A nanobody against the C-terminal helix of a STAS domain protein

A phenylalanine stood out on the target's C-terminal helix, an aromatic ring in a stretch rich in charged side chains. The target was a bacterial STAS domain-containing protein, and the binder was a nanobody of 126 residues, numbered sequentially here. All structures and binding effects described were model predictions, and none was an experimental observation.

Target sequence: MKFTIDKHEKYVIIQPHVELLDGDSAPKIKLEFLLRNSGGQRNIVFDLSHVKDADSSGLRTGLLAHRLCKAAGGVFILACANQRIKNLISVCKLDGVLTVAPNTAEAEDLIFSKELEKDLRGATEEG

Starting binder: EVQLVESGGGLVQAGGSLRLFCAASGFTVSDYFMAWLRQAPGKRREWVADIRPSGRAYYADSVKDRFTISRDNAKNTVSLQMNSLKPEDTAIYFCARLDVVRGPGGPSWRVSHVYWGQGTQVTVSS

This is the structural model for those sequences.
Amino acid sequence: MKFTIDKHEKYVIIQPHVELLDGDSAPKIKLEFLLRNSGGQRNIVFDLSHVKDADSSGLRTGLLAHRLCKAAGGVFILACANQRIKNLISVCKLDGVLTVAPNTAEAEDLIFSKELEKDLRGATEEG
Amino acid sequence: EVQLVESGGGLVQAGGSLRLFCAASGFTVSDYFMAWLRQAPGKRREWVADIRPSGRAYYADSVKDRFTISRDNAKNTVSLQMNSLKPEDTAIYFCARLDVVRGPGGPSWRVSHVYWGQGTQVTVSS
Repeated sequence: MKFTIDKHEKYVIIQPHVELLDGDSAPKIKLEFLLRNSGGQRNIVFDLSHVKDADSSGLRTGLLAHRLCKAAGGVFILACANQRIKNLISVCKLDGVLTVAPNTAEAEDLIFSKELEKDLRGATEEG
Repeated sequence: EVQLVESGGGLVQAGGSLRLFCAASGFTVSDYFMAWLRQAPGKRREWVADIRPSGRAYYADSVKDRFTISRDNAKNTVSLQMNSLKPEDTAIYFCARLDVVRGPGGPSWRVSHVYWGQGTQVTVSS
């Protein structure tokens, strides 16, 4: 399984090259999340633009990433999720847990806003 | 000279609503990232909401769906509508202009300067 990994100063965008998030793809995706977490990444954008469908195994892997990012003081964001994946999240009552953005640009914007408290400690203040 | 003056704070009962205003001078609010932050006694200042030049708004999880940031370009003001207030919303609320630059190599943003208002007290009683 292939990934596109796009590293930025405060986050990483991970795009899996699979059409199905299931019991076959989930172990390798889980390993990627664990590697990023152990490397100190607290903000992860999971870009689902290639993903057509998911099952409970795929969703559980997303929950792991959410817990890892939250524990590190950051956020996990699902970008470009299609309607089938959004419906699965809703049916599983995870709308209040998993964060969804329509595209990677909006995911990046949200990360910037959530990082503001940290950024303000380093910025020059006038007032 | 850049100046920000907050108003609209006060005492309100839990479940109530309040609208804060930030009057800006020396710059045009629609050209900048504008934010509301708050500081409760003994706590660090925390981000509440921000609005971008594009008009897009973002909210902290603790206030999402209860608070709405907006701006009035004709009056050069930014406002924060606060609904369903809780005692934990009690804080001094600050309006801020954020000078934002793009980081090297991409769409990363960082704050280079912050201009603060004096703050307005919001007290939510149970």

At the start, that ring, target Phe112, lay against binder Phe33 in CDR1 and several residues of CDR2 and CDR3. CDR2 also made polar contacts with target Glu106, Asp109 and Ser113, while the framework covered the helix farther along and the end of CDR3 ran beside the target's tail. This design was the first template, meaning the best design so far, on which each trial was built.

The first trial put asparagine in place of binder Pro107, which rested on target His8, and lysine in place of Val114, which touched target Leu120 and paired its backbone with target Thr124 and Glu126. Bearing these replacements, the binder was predicted to bind far less strongly. No reliable bound structure emerged, so neither change could be singled out.

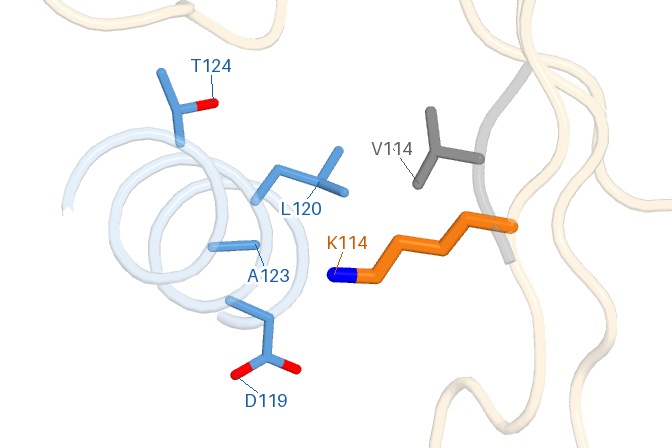
Lysine (orange) in place of binder Val114 (gray), with target Asp119, Leu120, Ala123 and Thr124 in blue. Throughout, dashed lines are the polar contacts of just the one model drawn; the discussion ignores those that don't recur across predictions.

The second trial put phenylalanine in place of binder Arg52 and tyrosine in place of Ser108. The arginine had salt-bridged to target Asp109 and hydrogen-bonded to target Ser113, while the serine only grazed target His8, Glu9 and Tyr11. The pair left predicted binding about the same, and the template stayed. Phe52 kept the packing against target Asp109 and Phe112 without the polar bonds, and Tyr108 met target Lys10, Tyr11, Ile111 and Phe112. The added packing may have offset the lost bonds.

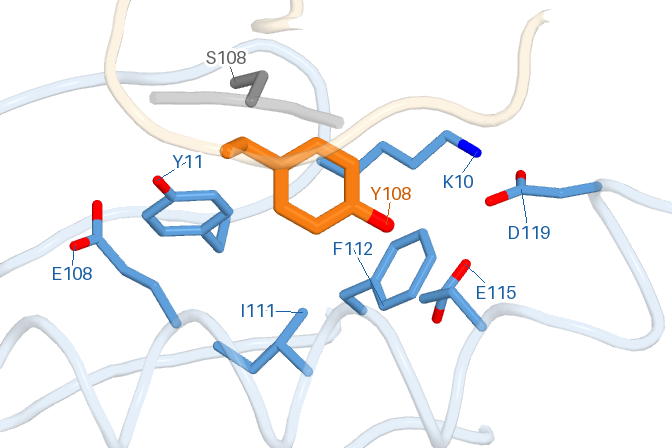
Tyrosine in place of binder Ser108, with target Lys10, Tyr11, Ile111 and Phe112.

Next came arginine in place of binder Asp50, a hydrogen-bond partner of target Ser113, and lysine in place of Ser112, which brushed target Ala123 and Thr124. With these, computed binding weakened sharply, and the binder had no dependable placement. A long cation may have been unable to stand in for a short hydrogen-bond acceptor, though that change was not tested alone.

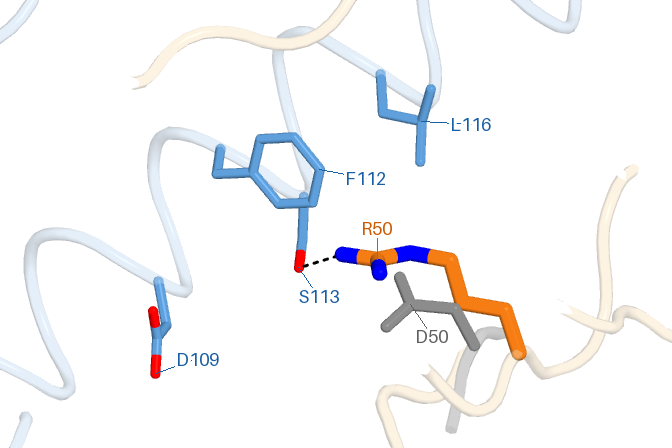
Arginine in place of binder Asp50, with target Asp109, Phe112, Ser113 and Leu116.

The fourth trial put phenylalanine in place of binder Tyr58, leucine in place of Arg110 and glutamate in place of Tyr115. Tyr58 had hydrogen-bonded to target Asp109 and touched target Leu110, Arg110 had skimmed target Phe112, and Tyr115 had rested on target Glu126. This binder was predicted to bind much more loosely, and its contacts were uncertain. The missing hydroxyl and a more negative charge near an acidic surface were both plausible causes.

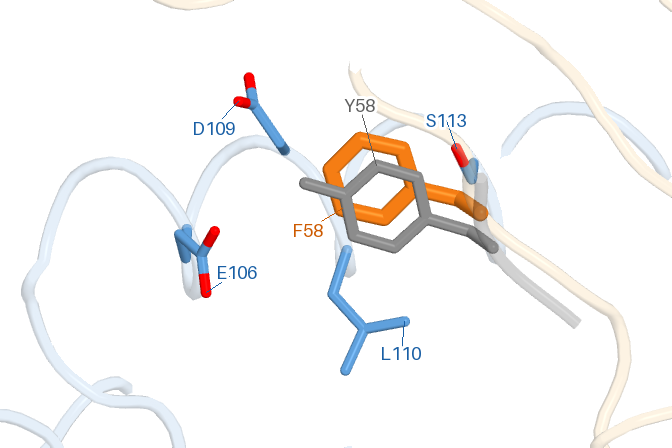
Phenylalanine in place of binder Tyr58, with target Glu106, Asp109, Leu110 and Ser113.

The fifth trial placed tryptophan, leucine and tyrosine in place of binder Val100, Pro107 and His113, which had touched target Phe112, His8 and Thr124 respectively. The computed verdict was far worse, with no well-defined complex. The added bulk may have disturbed the shape of CDR3, but no contacts were available to confirm this.

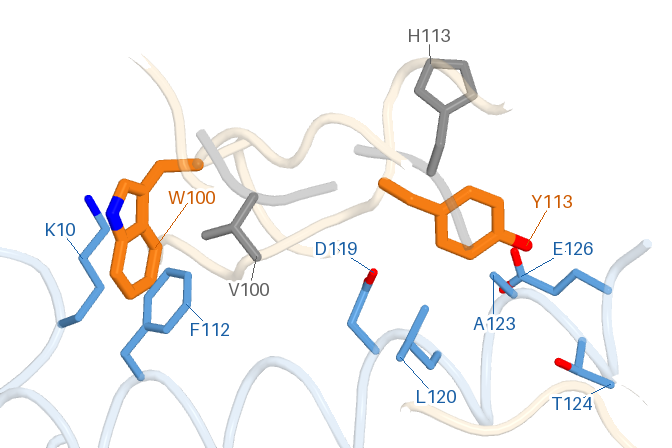
Tyrosine in place of binder His113 and tryptophan in place of Val100, with target Phe112, Thr124 and Glu126.

The sixth trial combined leucine in place of binder Arg110, methionine in place of Ser112 and arginine in place of Tyr115. The first two had made only glancing contacts, whereas the tyrosine lay on target Glu126. The replacements yielded a looser binder in the model. None of the new residues held a steady contact. Binder Pro107 gained target Glu108, but binder Val100 left target Phe112 and binder Trp116 lost its backbone bond to target Glu126, losses that may explain the decline.

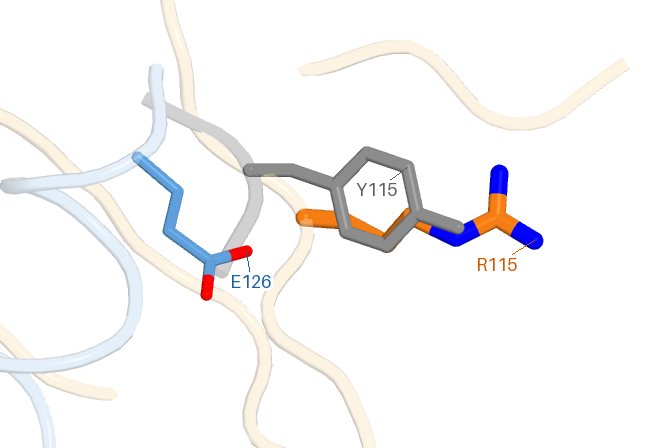
Arginine in place of binder Tyr115, with target Glu126.

Valine then went in place of binder Phe33, which lay against target Phe112, and alanine in place of His113, which lay against target Thr124. Bearing both, the binder was expected to bind far less strongly. It could not be placed with confidence, and the loss could not be assigned to either missing ring.

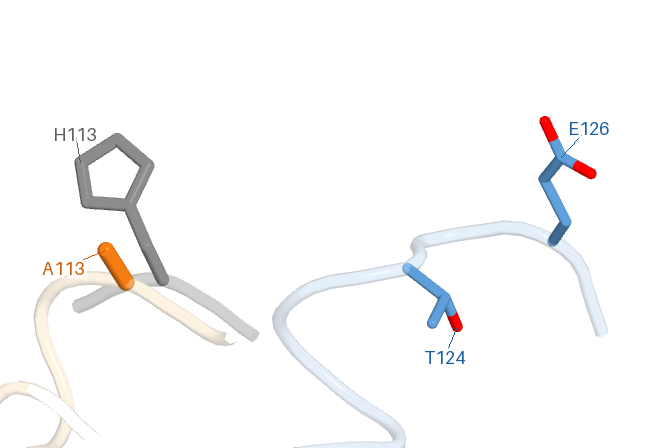
Alanine in place of binder His113, with target Thr124 and Glu126.

The eighth trial put leucine in place of binder Val100, on target Phe112, and tyrosine in place of Pro107, on target His8. Together they made the modelled binder stickier, and it became the template. Leu100 still met target Phe112, while Tyr107 scarcely reached target His8. Binder Leu37 and Val114 lost their packing on target Leu120, and binder Arg52 its packing on target Phe112, so the contacts did not explain the gain.

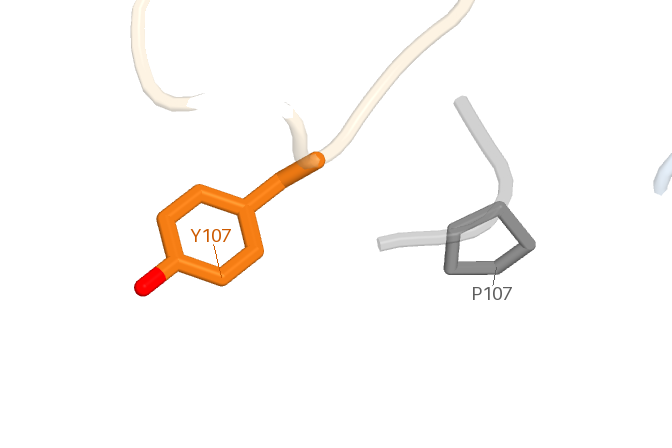
Tyrosine in place of binder Pro107, with the old binder laid onto the new pose and no target residue near enough to draw.

On this template, tyrosine went in place of binder Trp109, now only lightly touching target Phe112, and threonine in place of Ser112, at the edge of target Ala123 and Thr124. With these, predicted binding weakened. Yet Tyr109 packed against target Phe112 and Thr112 made a backbone hydrogen bond to target Thr124. The new contacts offered no clear reason for the loss.

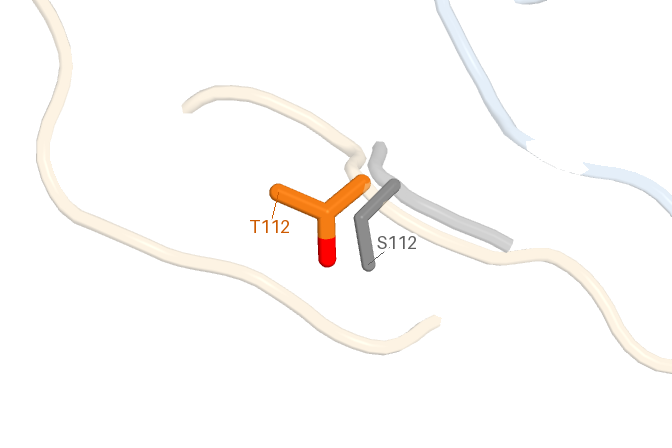
Threonine in place of binder Ser112, with no target residue near enough to draw.

The tenth trial put valine back in place of binder Leu100, on target Phe112, and isoleucine in place of Val114, whose backbone bonded to target Thr124 and Glu126. This binder was computed to bind much more loosely. Val100 kept the contact with the ring, while Ile114 packed against target Leu120 without the backbone bonds. Losing that pairing with the tail may have outweighed the added packing.

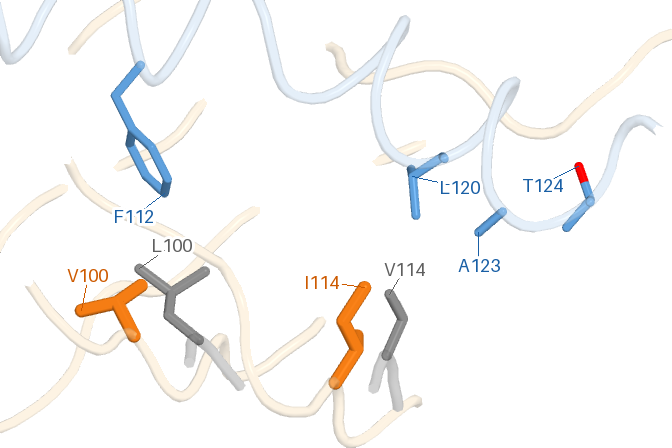
Isoleucine in place of binder Val114 and valine in place of Leu100, with target Phe112, Leu120, Ala123 and Thr124.

Methionine next went in place of binder Val111, which touched target Leu120 and Ala123, and tyrosine in place of His113, which now lay along target Thr124 to Glu126 and hydrogen-bonded to the latter. The prediction was far worse, and no trustworthy complex formed. Tyrosine may have failed to reproduce the histidine's fit, although the methionine could also have contributed.

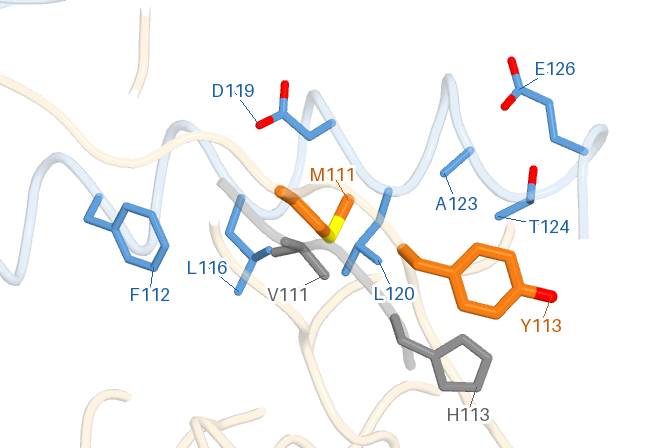
Methionine in place of binder Val111 and tyrosine in place of His113, with target Leu120, Ala123, Thr124 and Glu126.

The twelfth trial put glutamine in place of binder His113 and threonine in place of Val114, both of which had hydrogen-bonded to the target's tail. The pair yielded a far looser predicted binder with no settled position. Glutamine can form hydrogen bonds and threonine has nearly the shape of valine, but such resemblances apparently did not suffice.

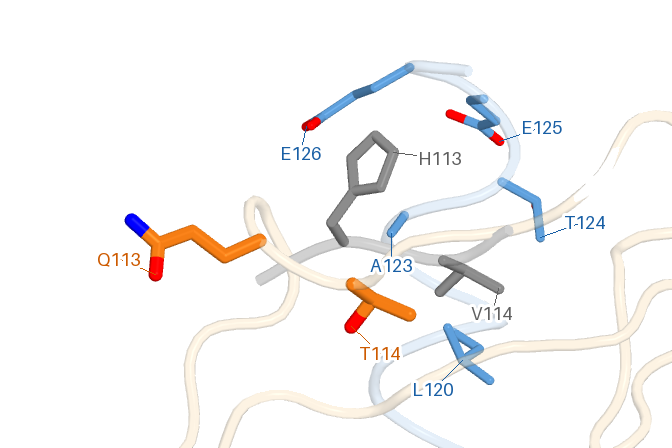
Glutamine in place of binder His113 and threonine in place of Val114, with target Leu120, Thr124, Glu125 and Glu126.

The thirteenth trial put arginine in place of binder Trp109, at the margin of target Phe112, and leucine in place of His113, on the target's tail. Bearing these, the binder was predicted to bind far less strongly, and its placement was unreliable. Every variant lacking His113 had fared this way, suggesting a need for its particular shape and polarity, though it was never replaced alone.

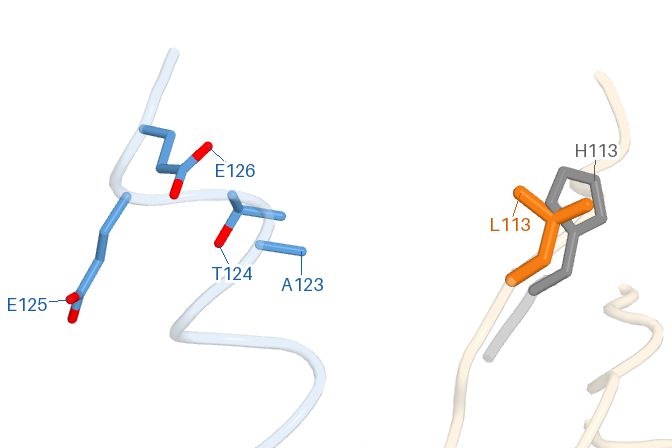
Leucine in place of binder His113, with target Ala123, Thr124, Glu125 and Glu126.

The fourteenth trial put isoleucine in place of binder Leu98, valine in place of Leu100 and glycine in place of Tyr107. The leucines had rested on target Leu116 and Phe112 respectively, and the tyrosine had grazed target His8. The replacements made the modelled binder stickier, and all three entered the template. Ile98 only brushed target Leu116, Val100 stayed on target Phe112, and Gly107 made no steady contact, while binder Val114 regained target Leu120. Glycine's flexibility or the changed branching may have let the loop settle differently.

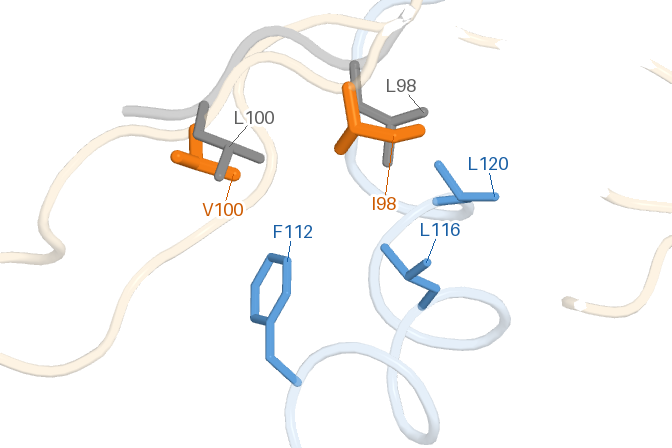
Valine in place of binder Leu100 and isoleucine in place of Leu98, with target Phe112, Leu116 and Leu120.

Then came glutamate in place of binder Arg52, leucine in place of Tyr58 and proline in place of Tyr115. The first two had bonded to target Asp109, and the third had just reached target Glu126. The computed verdict was far worse, with no credible bound arrangement. A neutral ring had been tolerated at position 52, but glutamate probably repelled target Asp109. The lost Tyr58 hydroxyl and proline's backbone constraint may also have counted.

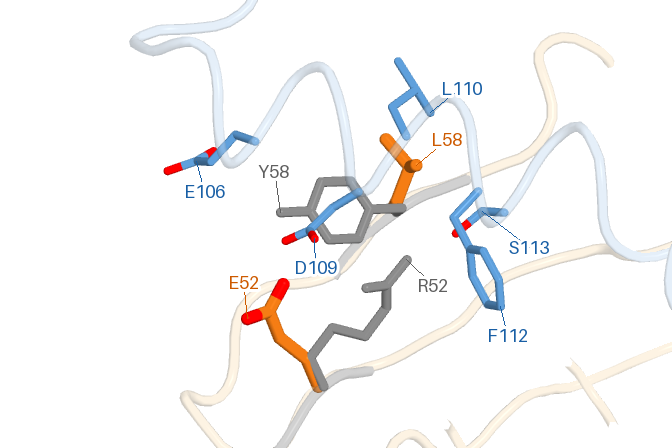
Leucine in place of binder Tyr58 and glutamate in place of Arg52, laid onto the earlier pose, with target Glu106, Asp109, Leu110 and Ser113.

The sixteenth trial put lysine in place of binder Arg56, histidine in place of Arg110 and leucine in place of Val111. The arginines had salt-bridged to target Glu106 and Glu9 respectively, and the valine had touched target Asp119 and Ala123. With these, predicted binding held about steady, and the template stayed. Lys56 kept its salt bridge, His110 hydrogen-bonded to target Glu9, and Leu111 lay on target Asp119, so each plausibly did much of its predecessor's work.

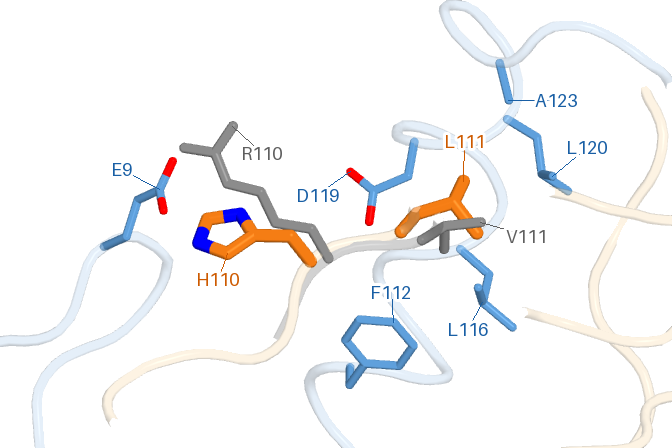
Leucine in place of binder Val111 and histidine in place of Arg110, with target Glu9, Asp119, Leu120 and Ala123.

The seventeenth trial put methionine in place of binder Phe33, which touched target Phe112 and Leu116, and leucine in place of Val111, on target Asp119 and Ala123. The pair yielded a tighter predicted binder, which became the template. Met33 kept target Phe112, binder Ile98 joined it there, and Leu111 spanned target Asp119 and Leu120. Flexible methionine may have eased packing around the ring, but neither replacement was isolated.

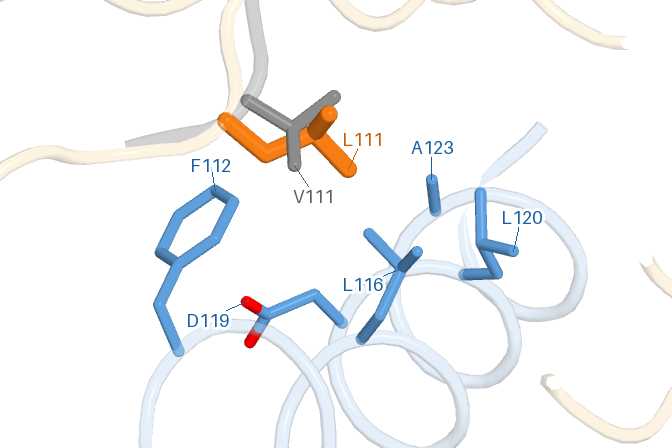
Leucine in place of binder Val111, with target Phe112, Leu116, Asp119, Leu120 and Ala123.

The eighteenth trial put leucine in place of binder Asp50, bonded to target Ser113, and asparagine in place of Arg110, salt-bridged to target Glu9. Bearing these, the binder was expected to bind far less strongly, and no firm complex emerged. As in the third trial, losing the acceptor for target Ser113 was a likely cause, here confounded by the loss of the arginine's charge.

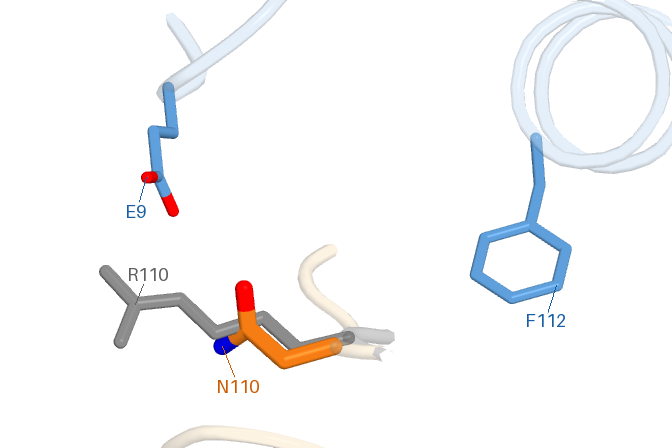
Asparagine in place of binder Arg110, laid onto the earlier pose, with target Glu9 and Phe112.

The best design came from the seventeenth trial. It had methionine in place of the original Phe33, isoleucine in place of Leu98, glycine in place of Pro107 and leucine in place of Val111. It was predicted to bind far better than the start, with a confidently modelled interface.

Final binder: EVQLVESGGGLVQAGGSLRLFCAASGFTVSDYMMAWLRQAPGKRREWVADIRPSGRAYYADSVKDRFTISRDNAKNTVSLQMNSLKPEDTAIYFCARIDVVRGPGGGSWRLSHVYWGQGTQVTVSS

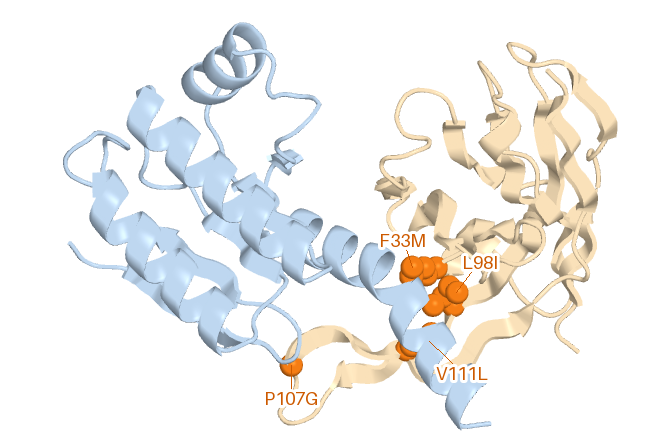
The final complex, with the target pale blue, the binder pale orange and the side chains that differ from the start as orange spheres.

The predictions favored a nonpolar surround for target Phe112, supplied by binder Met33, Ile98, Val100 and Trp109. Farther along the helix, they favored binder Trp47 on target Ser113, Lys114 and Leu116, and binder Leu111 and Trp116 on target Leu120. Binder position 107 needed no contact of its own.

They also favored complementary polar partners: binder Asp50 for target Ser113, binder Arg52 and Tyr58 for target Asp109, and arginine or lysine at binder position 56 for target Glu106. Salt bridges from binder Asp61 to target Lys114 and from binder Arg110 to target Glu9, with hydrogen bonds from binder Ser108 to target His8 and Tyr11, completed the set.

The predictions disfavored variants that brought acidic side chains toward the target's acids or replaced binder Asp50, Tyr58, His113, Val114 or Tyr115. The last three had no steady target contact in the best design, and all were changed only in combination, so keeping them was the cautious reading. What the model rewarded was reshaping the nonpolar contacts and the CDR3 loop while leaving the polar anchors intact.